# Substitutions in a nanobody against a Tannerella DUF4157 domain-containing protein

Target, possibly a single domain of the protein: MEPFEDMKVIYNRLVPFRGFTAINLMGVVFARVEYRPLSATILRHEAIHTAQMKETAFLGFYLIYISEWLWGLLRRQSSLAAYRAIRFEREAYRYMADPSYLTRRHPYAWASMSQ

Starting nanobody, numbered sequentially along the chain: QVQLVESGGGLVQPGGSLRLSCAASGFTFDGENIVETGWFRQAPGQGLEAVAAIDKGGGGTYYADSVKGRFTISRDNSKNTLYLQMNSLRAEDTAVYYCAAVEDDPDRIGRFNYYWGQGTLVTVSS

Backbone model:
């Protein structure tokens, strides 16, 4: 049932840096060993990012992501506020607790997220 | 101070039932930043395994394939208590069971905090 069941998760002590739980790199989730095993809600959060990456040709995801984060900083938002305002992150946080979301998600769902 | 305290473990014969409880203090299971709560277990010589989880709103549940149909997770927000009803217990269910809560850290980018109980031993043996 959960679309993230085939998502690759690599538990390690290097990536991401301490203070972060996990990072999605090109559809592969790297998580620190102290968070093993990642909860279903966290896995779904990252699986939403994988869907966003696939529909933006992966490189497009990172370019849009960084651009929106920098835009928030230029508007004098804190680093945390700018992060939460990124449309990719707004989609992920809004739907990470919904077990049915990935099966009903439409392409480019993040594009309609407003601040 | 955040604290999770498990209870209800013990010795039970195969086929029997137990109900585990986990009382939380210092936070509420339906708190704004709590995204999931659940049960993990560690059998002797094994790694930590996720057993069951329930989301913040109570609508989404997860069960490991090995316990589906036998275990039921539930939460009583008025008592700030998480439960695991374990039926049709098998020797393979012998483990230390841990209650856990997952918090989206309100002050850090990309961090989820895990809060753990001290565990309660469940032994399934004839």
């Amino acid at each position: 049932m959960e679309p993230f069941e085939d998502m690759k998760v690599i538990y390690n002590r290097l990536v991401p840096f301490r203070g972060f739980t996990a990072i999605n790199l090109m559809g592969v989730v790297f998580a620190r060993v102290e968070y093993r095993p990642l909860s279903a809600t966290i896995l779904r959060h990252e699986a939403i990012h994988t869907a966003q990456m696939k529909e933006t040709a992966f490189l497009g995801f990172y370019l849009i992501y960084i651009s929106e984060w920098l835009w928030g900083l230029l508007r004098r938002q804190s680093s945390l506020a700018a992060y939460r305002a990124i449309r990719f992150e707004r989609e992920a946080y809004r739907y990470m607790a919904d077990p049915s979301y990935l099966t009903r998600r439409h392409p480019y769902a993040w594009a309609s997220m407003s601040q | 101070q955040v604290q999770l305290v498990e209870s209800g473990g013990g010795l039970v014969q195969p086929g029997g039932s137990l109900r585990l409880s986990c009382a939380a203090s210092g936070f509420t299971f339906d708190g704004e930043n709590i995204v999931e709560t659940g049960w993990f277990r560690q059998a002797p010589g094994q790694g930590l395994e996720a057993v069951a989880a329930i989301d913040k709103g109570g609508g989404g549940t997860y069960y490991a394939d090995s316990v589906k149909g036998r275990f039921t997770i539930s939460r009583d927000n008025s008592k700030n208590t998480l439960y695991l009803q374990m039926n049709s217990l098998r020797a393979e269910d012998t483990a230390v069971y841990y209650c856990a809560a997952v918090e989206d850290d309100p002050d850090r980018i990309g961090r989820f905090n895990y809060y753990w109980g001290q565990g309660t031993l469940v032994t399934v043996s004839s």

Every structure and binding effect described here is a computational prediction, not a measurement.

## Round 1: leucine in place of Gly59

The starting nanobody, our first reference, cannot be placed reliably on the target, so its CDR2 residue Gly59 has no assignable contacts. In the leucine variant, the predicted interaction is strengthened, and this design becomes the reference. Leu59 makes no consistent contact with the target, leaving the gain unexplained.

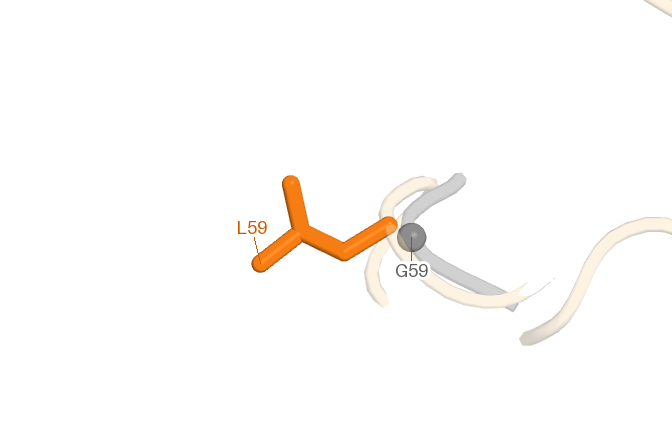
Leucine (orange) in place of binder Gly59 (gray), with no target residue (blue in other close-ups) near enough to draw. Throughout, dashed lines are the polar contacts of just the one model drawn; the text counts only contacts that most of the models share.

## Round 2: lysine in place of Pro106

Pro106, in CDR3, only grazes target Leu80. The lysine variant is predicted to bind better and is carried forward.

Lys106 brushes target Leu80 and Arg84. Elsewhere, binder Val35 gains contact with target Met96, while the backbone of binder Asp105 loses a hydrogen bond to target Arg84. Since lysine touches so little, the benefit may come from freeing the loop of proline's constraint.

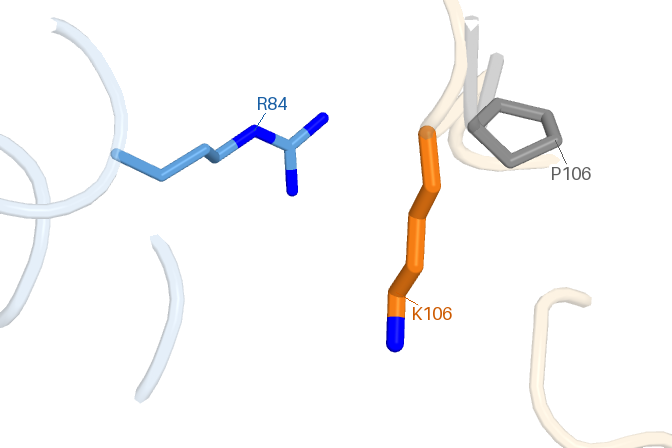
Lysine in place of binder Pro106, with target Arg84.

## Round 3: tyrosine in place of Arg111

Arg111 of CDR3 rests against target Gly19. The tyrosine variant's modelled grip is far looser than before, and the reference stands. No dependable binding arrangement emerges. Perhaps a rigid ring cannot fit where arginine's flexible chain lies, or perhaps the positive charge matters.

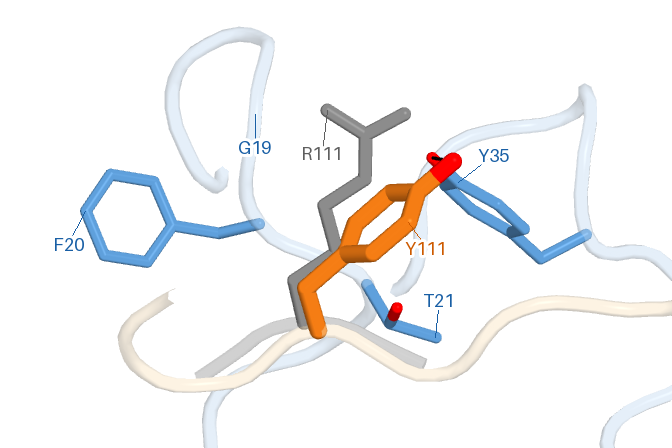
Tyrosine in place of binder Arg111, with target Gly19, Phe20, Thr21 and Tyr35.

## Round 4: phenylalanine in place of Ile109

Ile109 of CDR3 nestles into a largely hydrophobic patch formed by target Phe20, Ser79, Leu80 and Tyr83. With phenylalanine, the computed interaction is weakened, so isoleucine stays.

The ring reaches the same residues. The backbone of binder Gly110 gains a hydrogen bond to target Tyr83, but binder Arg111 loses its contact with target Gly19. The extra bulk probably nudges the loop out of its better fit.

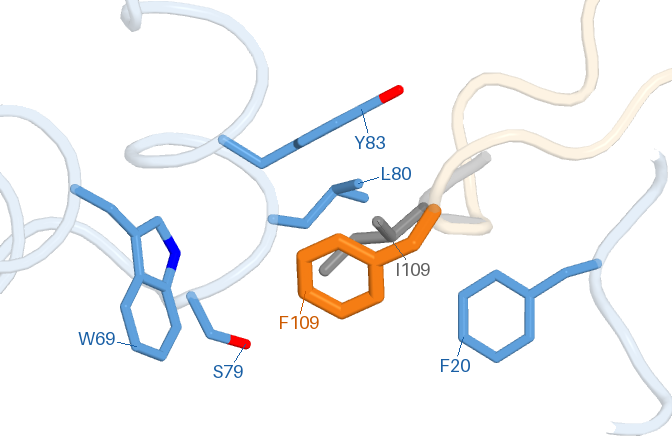
Phenylalanine in place of binder Ile109, with target Phe20, Trp69, Ser79, Leu80 and Tyr83.

## Round 5: tyrosine in place of Phe112

Phe112 of CDR3 sits among target Thr21, Ile42, Tyr93 and Met96, and its backbone hydrogen-bonds to that threonine. The tyrosine variant is expected to bind far worse and is dropped.

Its position on the target becomes uncertain. Tyrosine adds only a hydroxyl, which suggests a closely fitted, mostly nonpolar pocket with little tolerance for a change of shape or polarity.

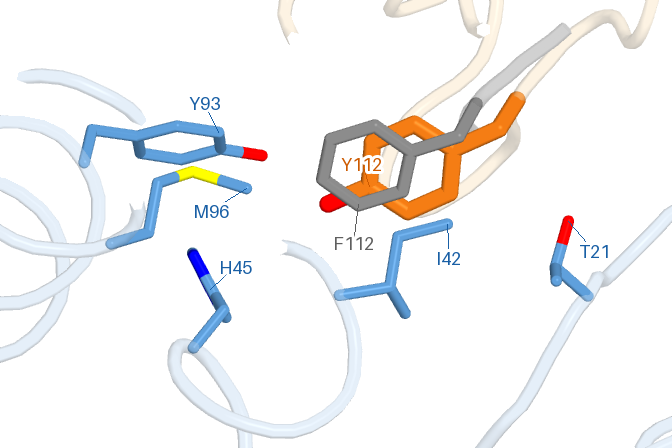
Tyrosine in place of binder Phe112, with target Thr21, Ile42, His45, Tyr93 and Met96.

## Round 6: lysine in place of Asp104

Asp104 of CDR3 forms a salt bridge with target Arg84 and lies against target Tyr93. The lysine variant's predicted hold is much looser, so aspartate remains. No well-defined complex forms in the model, plausibly because reversing the charge turns attraction to the arginine into repulsion.

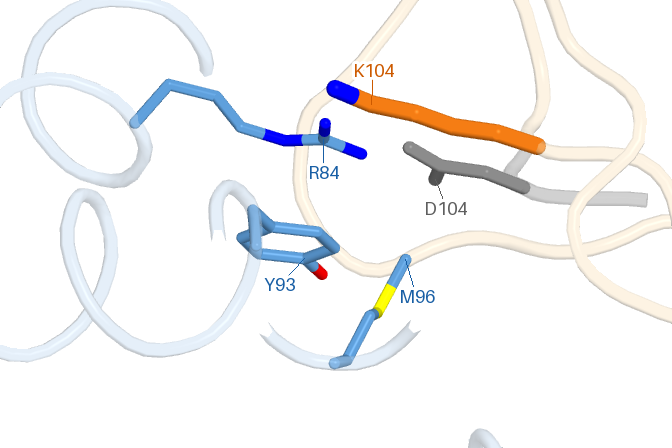
Lysine in place of binder Asp104, overlaid on the reference pose, with target Arg84, Tyr93 and Met96.

## Round 7: alanine in place of Arg111

This substitution trims the binder arginine that leans on target Gly19. In the alanine variant, the modelled interaction is weakened, and the reference is unchanged.

Ala111 only skims target Gly19 and Thr21, while binder Arg108 gains a hydrogen bond to that glycine's backbone. Arginine at 111 apparently contributes through reach or charge, although a small replacement costs less than tyrosine's ring does.

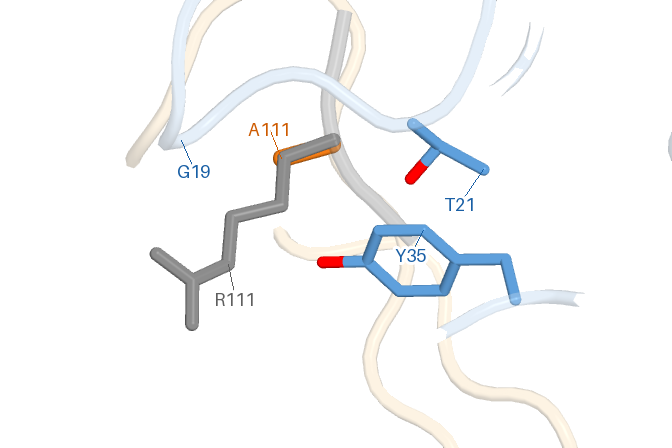
Alanine in place of binder Arg111, with target Gly19, Thr21 and Tyr35.

## Round 8: methionine in place of Phe112

A flexible chain replaces the binder ring held among target Thr21, Ile42, Tyr93 and Met96. By prediction, the methionine variant binds far worse, and phenylalanine is retained.

The variant has no trustworthy placement. Since neither a nonpolar chain nor a hydroxylated ring serves here, the pocket seems to need phenylalanine's particular shape as well as its hydrophobicity.

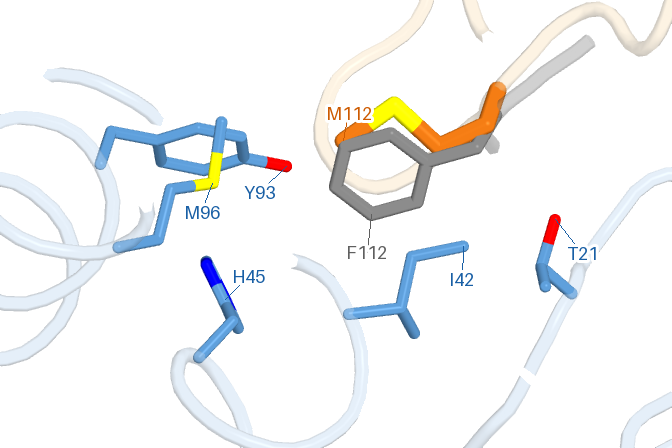
Methionine in place of binder Phe112, overlaid on the reference pose, with target Thr21, Ile42, His45, Tyr93 and Met96.

## Round 9: isoleucine in place of Val35

Val35, in CDR1, touches target Thr41 and Met96. The isoleucine variant's computed grip is looser than before, so valine stays. Ile35 keeps the threonine contact but loses the methionine. Its extra carbon may fit awkwardly: a larger side chain need not touch more of the target.

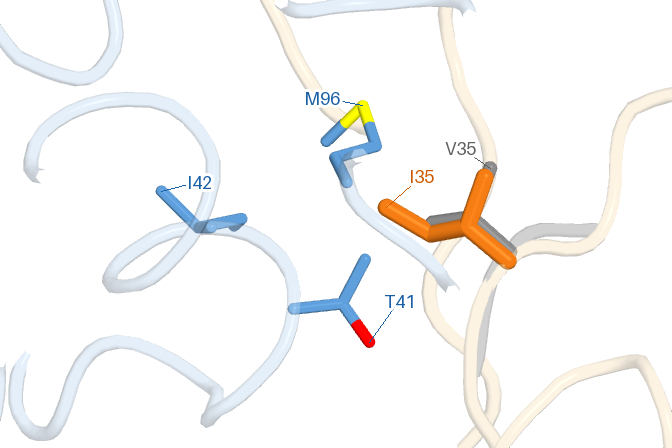
Isoleucine in place of binder Val35, with target Thr41, Ile42 and Met96.

## Round 10: proline in place of Gly110

Gly110 of CDR3 shares a backbone-to-backbone hydrogen bond with target Thr21. In the proline variant, the predicted interaction is greatly weakened, and the substitution is discarded.

The complex can no longer be modelled with confidence. Proline lacks an amide hydrogen and restricts backbone angles, and either property could disrupt this pairing.

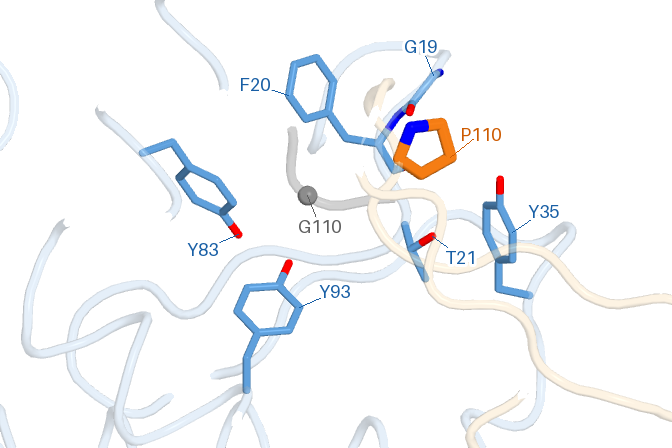
Proline in place of binder Gly110, overlaid on the reference pose, with target residues including Gly19, Phe20 and Thr21.

## Round 11: alanine in place of Ile109

Alanine shortens the binder side chain that meets target Phe20, Ser79, Leu80 and Tyr83. This variant is computed to bind far worse, and the reference holds.

It finds no clear position on the target. A methyl group probably leaves the patch underfilled, a costlier mismatch than phenylalanine's excess bulk.

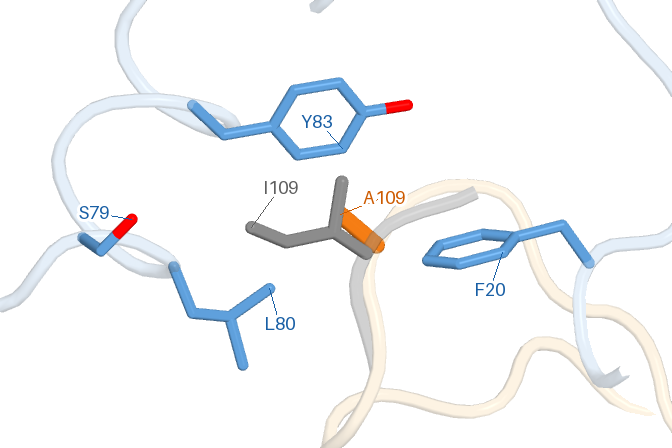
Alanine in place of binder Ile109, with target Phe20, Ser79, Leu80 and Tyr83.

## Round 12: threonine in place of Gly60

Gly60 of CDR2 makes only glancing contact with target Pro99. The threonine variant's predicted grip is about as tight as before, and the reference keeps glycine.

Thr60 is just as peripheral. New hydrogen bonds join binder Glu36 to target Ser39 and the binder Thr61 backbone to target Arg44. However, Glu36 loses its bond to the target Ala40 backbone, and binder Val35 and Asp104 lose packing against target Met96 and Tyr93, respectively. The gains and losses may cancel.

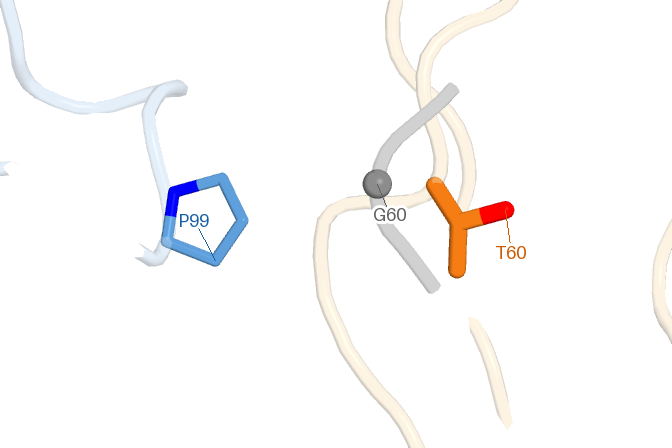
Threonine in place of binder Gly60, with target Pro99.

## Round 13: proline in place of Ile109

Binder Ile109 covers target Phe20, Ser79, Leu80 and Tyr83 in the reference. With proline, the modelled interaction is sharply weakened, so isoleucine is kept.

No reliable complex results. Like alanine, proline probably reaches too little of the patch, and it may also distort the backbone beside binder Gly110.

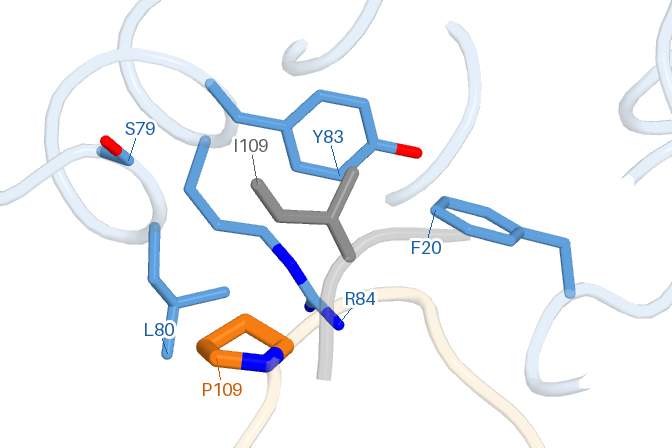
Proline in place of binder Ile109, overlaid on the reference pose, with target Phe20, Ser79, Leu80, Tyr83 and Arg84.

## Round 14: aspartate in place of Arg108

Arg108 of CDR3 just brushes target Leu80 and Arg84. The aspartate variant is predicted to bind far worse and is set aside.

Its binding mode is unresolved, and such faint contacts do not explain so large a loss. One possibility is that another negative charge near binder Asp104, Asp105 and Asp107 upsets the loop's shape.

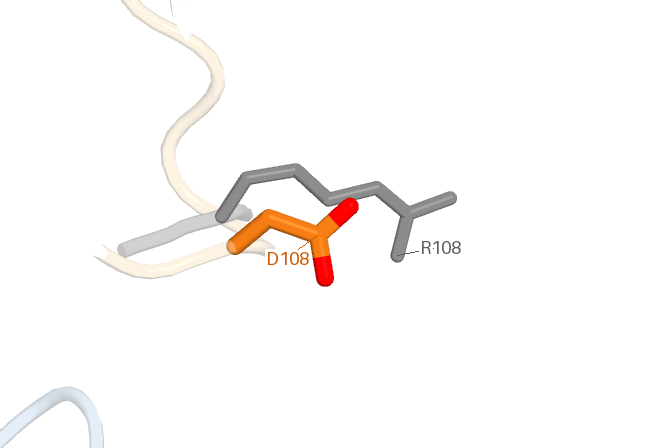
Aspartate in place of binder Arg108, with no target residue near enough to draw.

## Round 15: phenylalanine in place of Asp55

Asp55, in CDR2, scarcely reaches target Ala97 and Pro99. The phenylalanine variant's computed grip is far tighter than before, making it the new reference.

Phe55 settles against target Ala40, Ala97 and Pro99. These small nonpolar residues likely suit a ring better than a carboxylate, which is costly to remove from water. Binder Glu36 gains a hydrogen bond to target Ser39, and binder Leu59 now meets target Asp98. Target Met96 trades its contact with binder Val35 for one with binder Asp104.

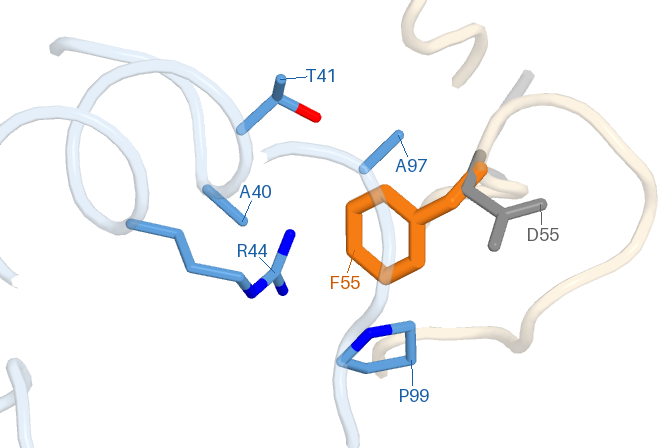
Phenylalanine in place of binder Asp55, with target Ala40, Thr41, Arg44, Ala97 and Pro99.

## Round 16: leucine in place of Glu36

Glu36 of CDR1 hydrogen-bonds to the side chains of target Ser39 and Thr41 and the backbone of target Ala40 and Thr41, while resting against that threonine. In the leucine variant, the predicted interaction is greatly weakened, so glutamate stays.

The nanobody no longer has a definite placement. Leucine's side chain cannot accept hydrogen bonds, so losing this network is the likely cause.

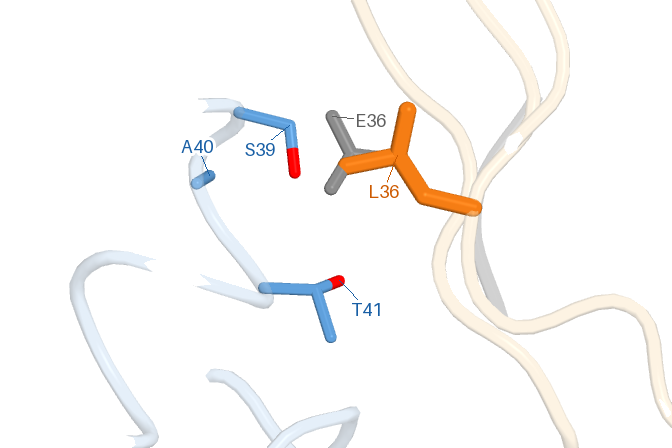
Leucine in place of binder Glu36, overlaid on the reference pose, with target Ser39, Ala40 and Thr41.

## The resulting design

The best design carries phenylalanine in place of Asp55, leucine in place of Gly59 and lysine in place of Pro106. It is predicted to bind far better than the starting nanobody, through a confidently modelled interface.

Final sequence: QVQLVESGGGLVQPGGSLRLSCAASGFTFDGENIVETGWFRQAPGQGLEAVAAIFKGGLGTYYADSVKGRFTISRDNSKNTLYLQMNSLRAEDTAVYYCAAVEDDKDRIGRFNYYWGQGTLVTVSS

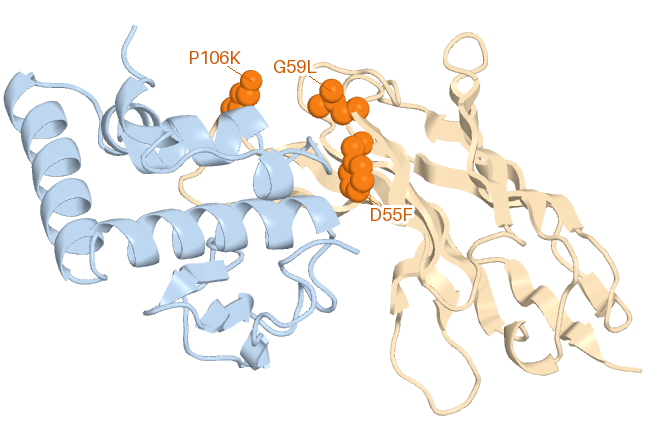
The final complex, with the target pale blue, the binder pale orange and the substituted side chains as orange spheres.

## What this target wants from a binder

In CDR3, the predictions favor closely fitted hydrophobic side chains: isoleucine at 109 against target Phe20, Leu80 and Tyr83, and phenylalanine at 112 among target Ile42, Tyr93 and Met96. They also favor keeping Gly110 paired with the backbone of target Thr21, an acidic residue at 104 opposite target Arg84, and arginines at 108 and 111 despite their modest contacts.

In CDR1 and CDR2, they favor valine at 35, glutamate at 36 to accept hydrogen bonds from target Ser39 through Thr41, and a nonpolar ring at 55 over target Ala40, Ala97 and Pro99. Binder Leu59 and, in CDR3, Lys106 help for less evident reasons. Binder Phe40 and Leu48 contact target Pro37, and binder Val102 and Tyr114 contact target Ile42, with the tyrosine also hydrogen-bonding to the target backbone, but these positions remain untested.

The predictions disfavor reversing the charge at binder position 104 or 108, placing proline at 109 or 110, shrinking or enlarging Ile109, and making position 36 nonpolar. Even seemingly conservative replacements of Phe112 carry a large predicted cost.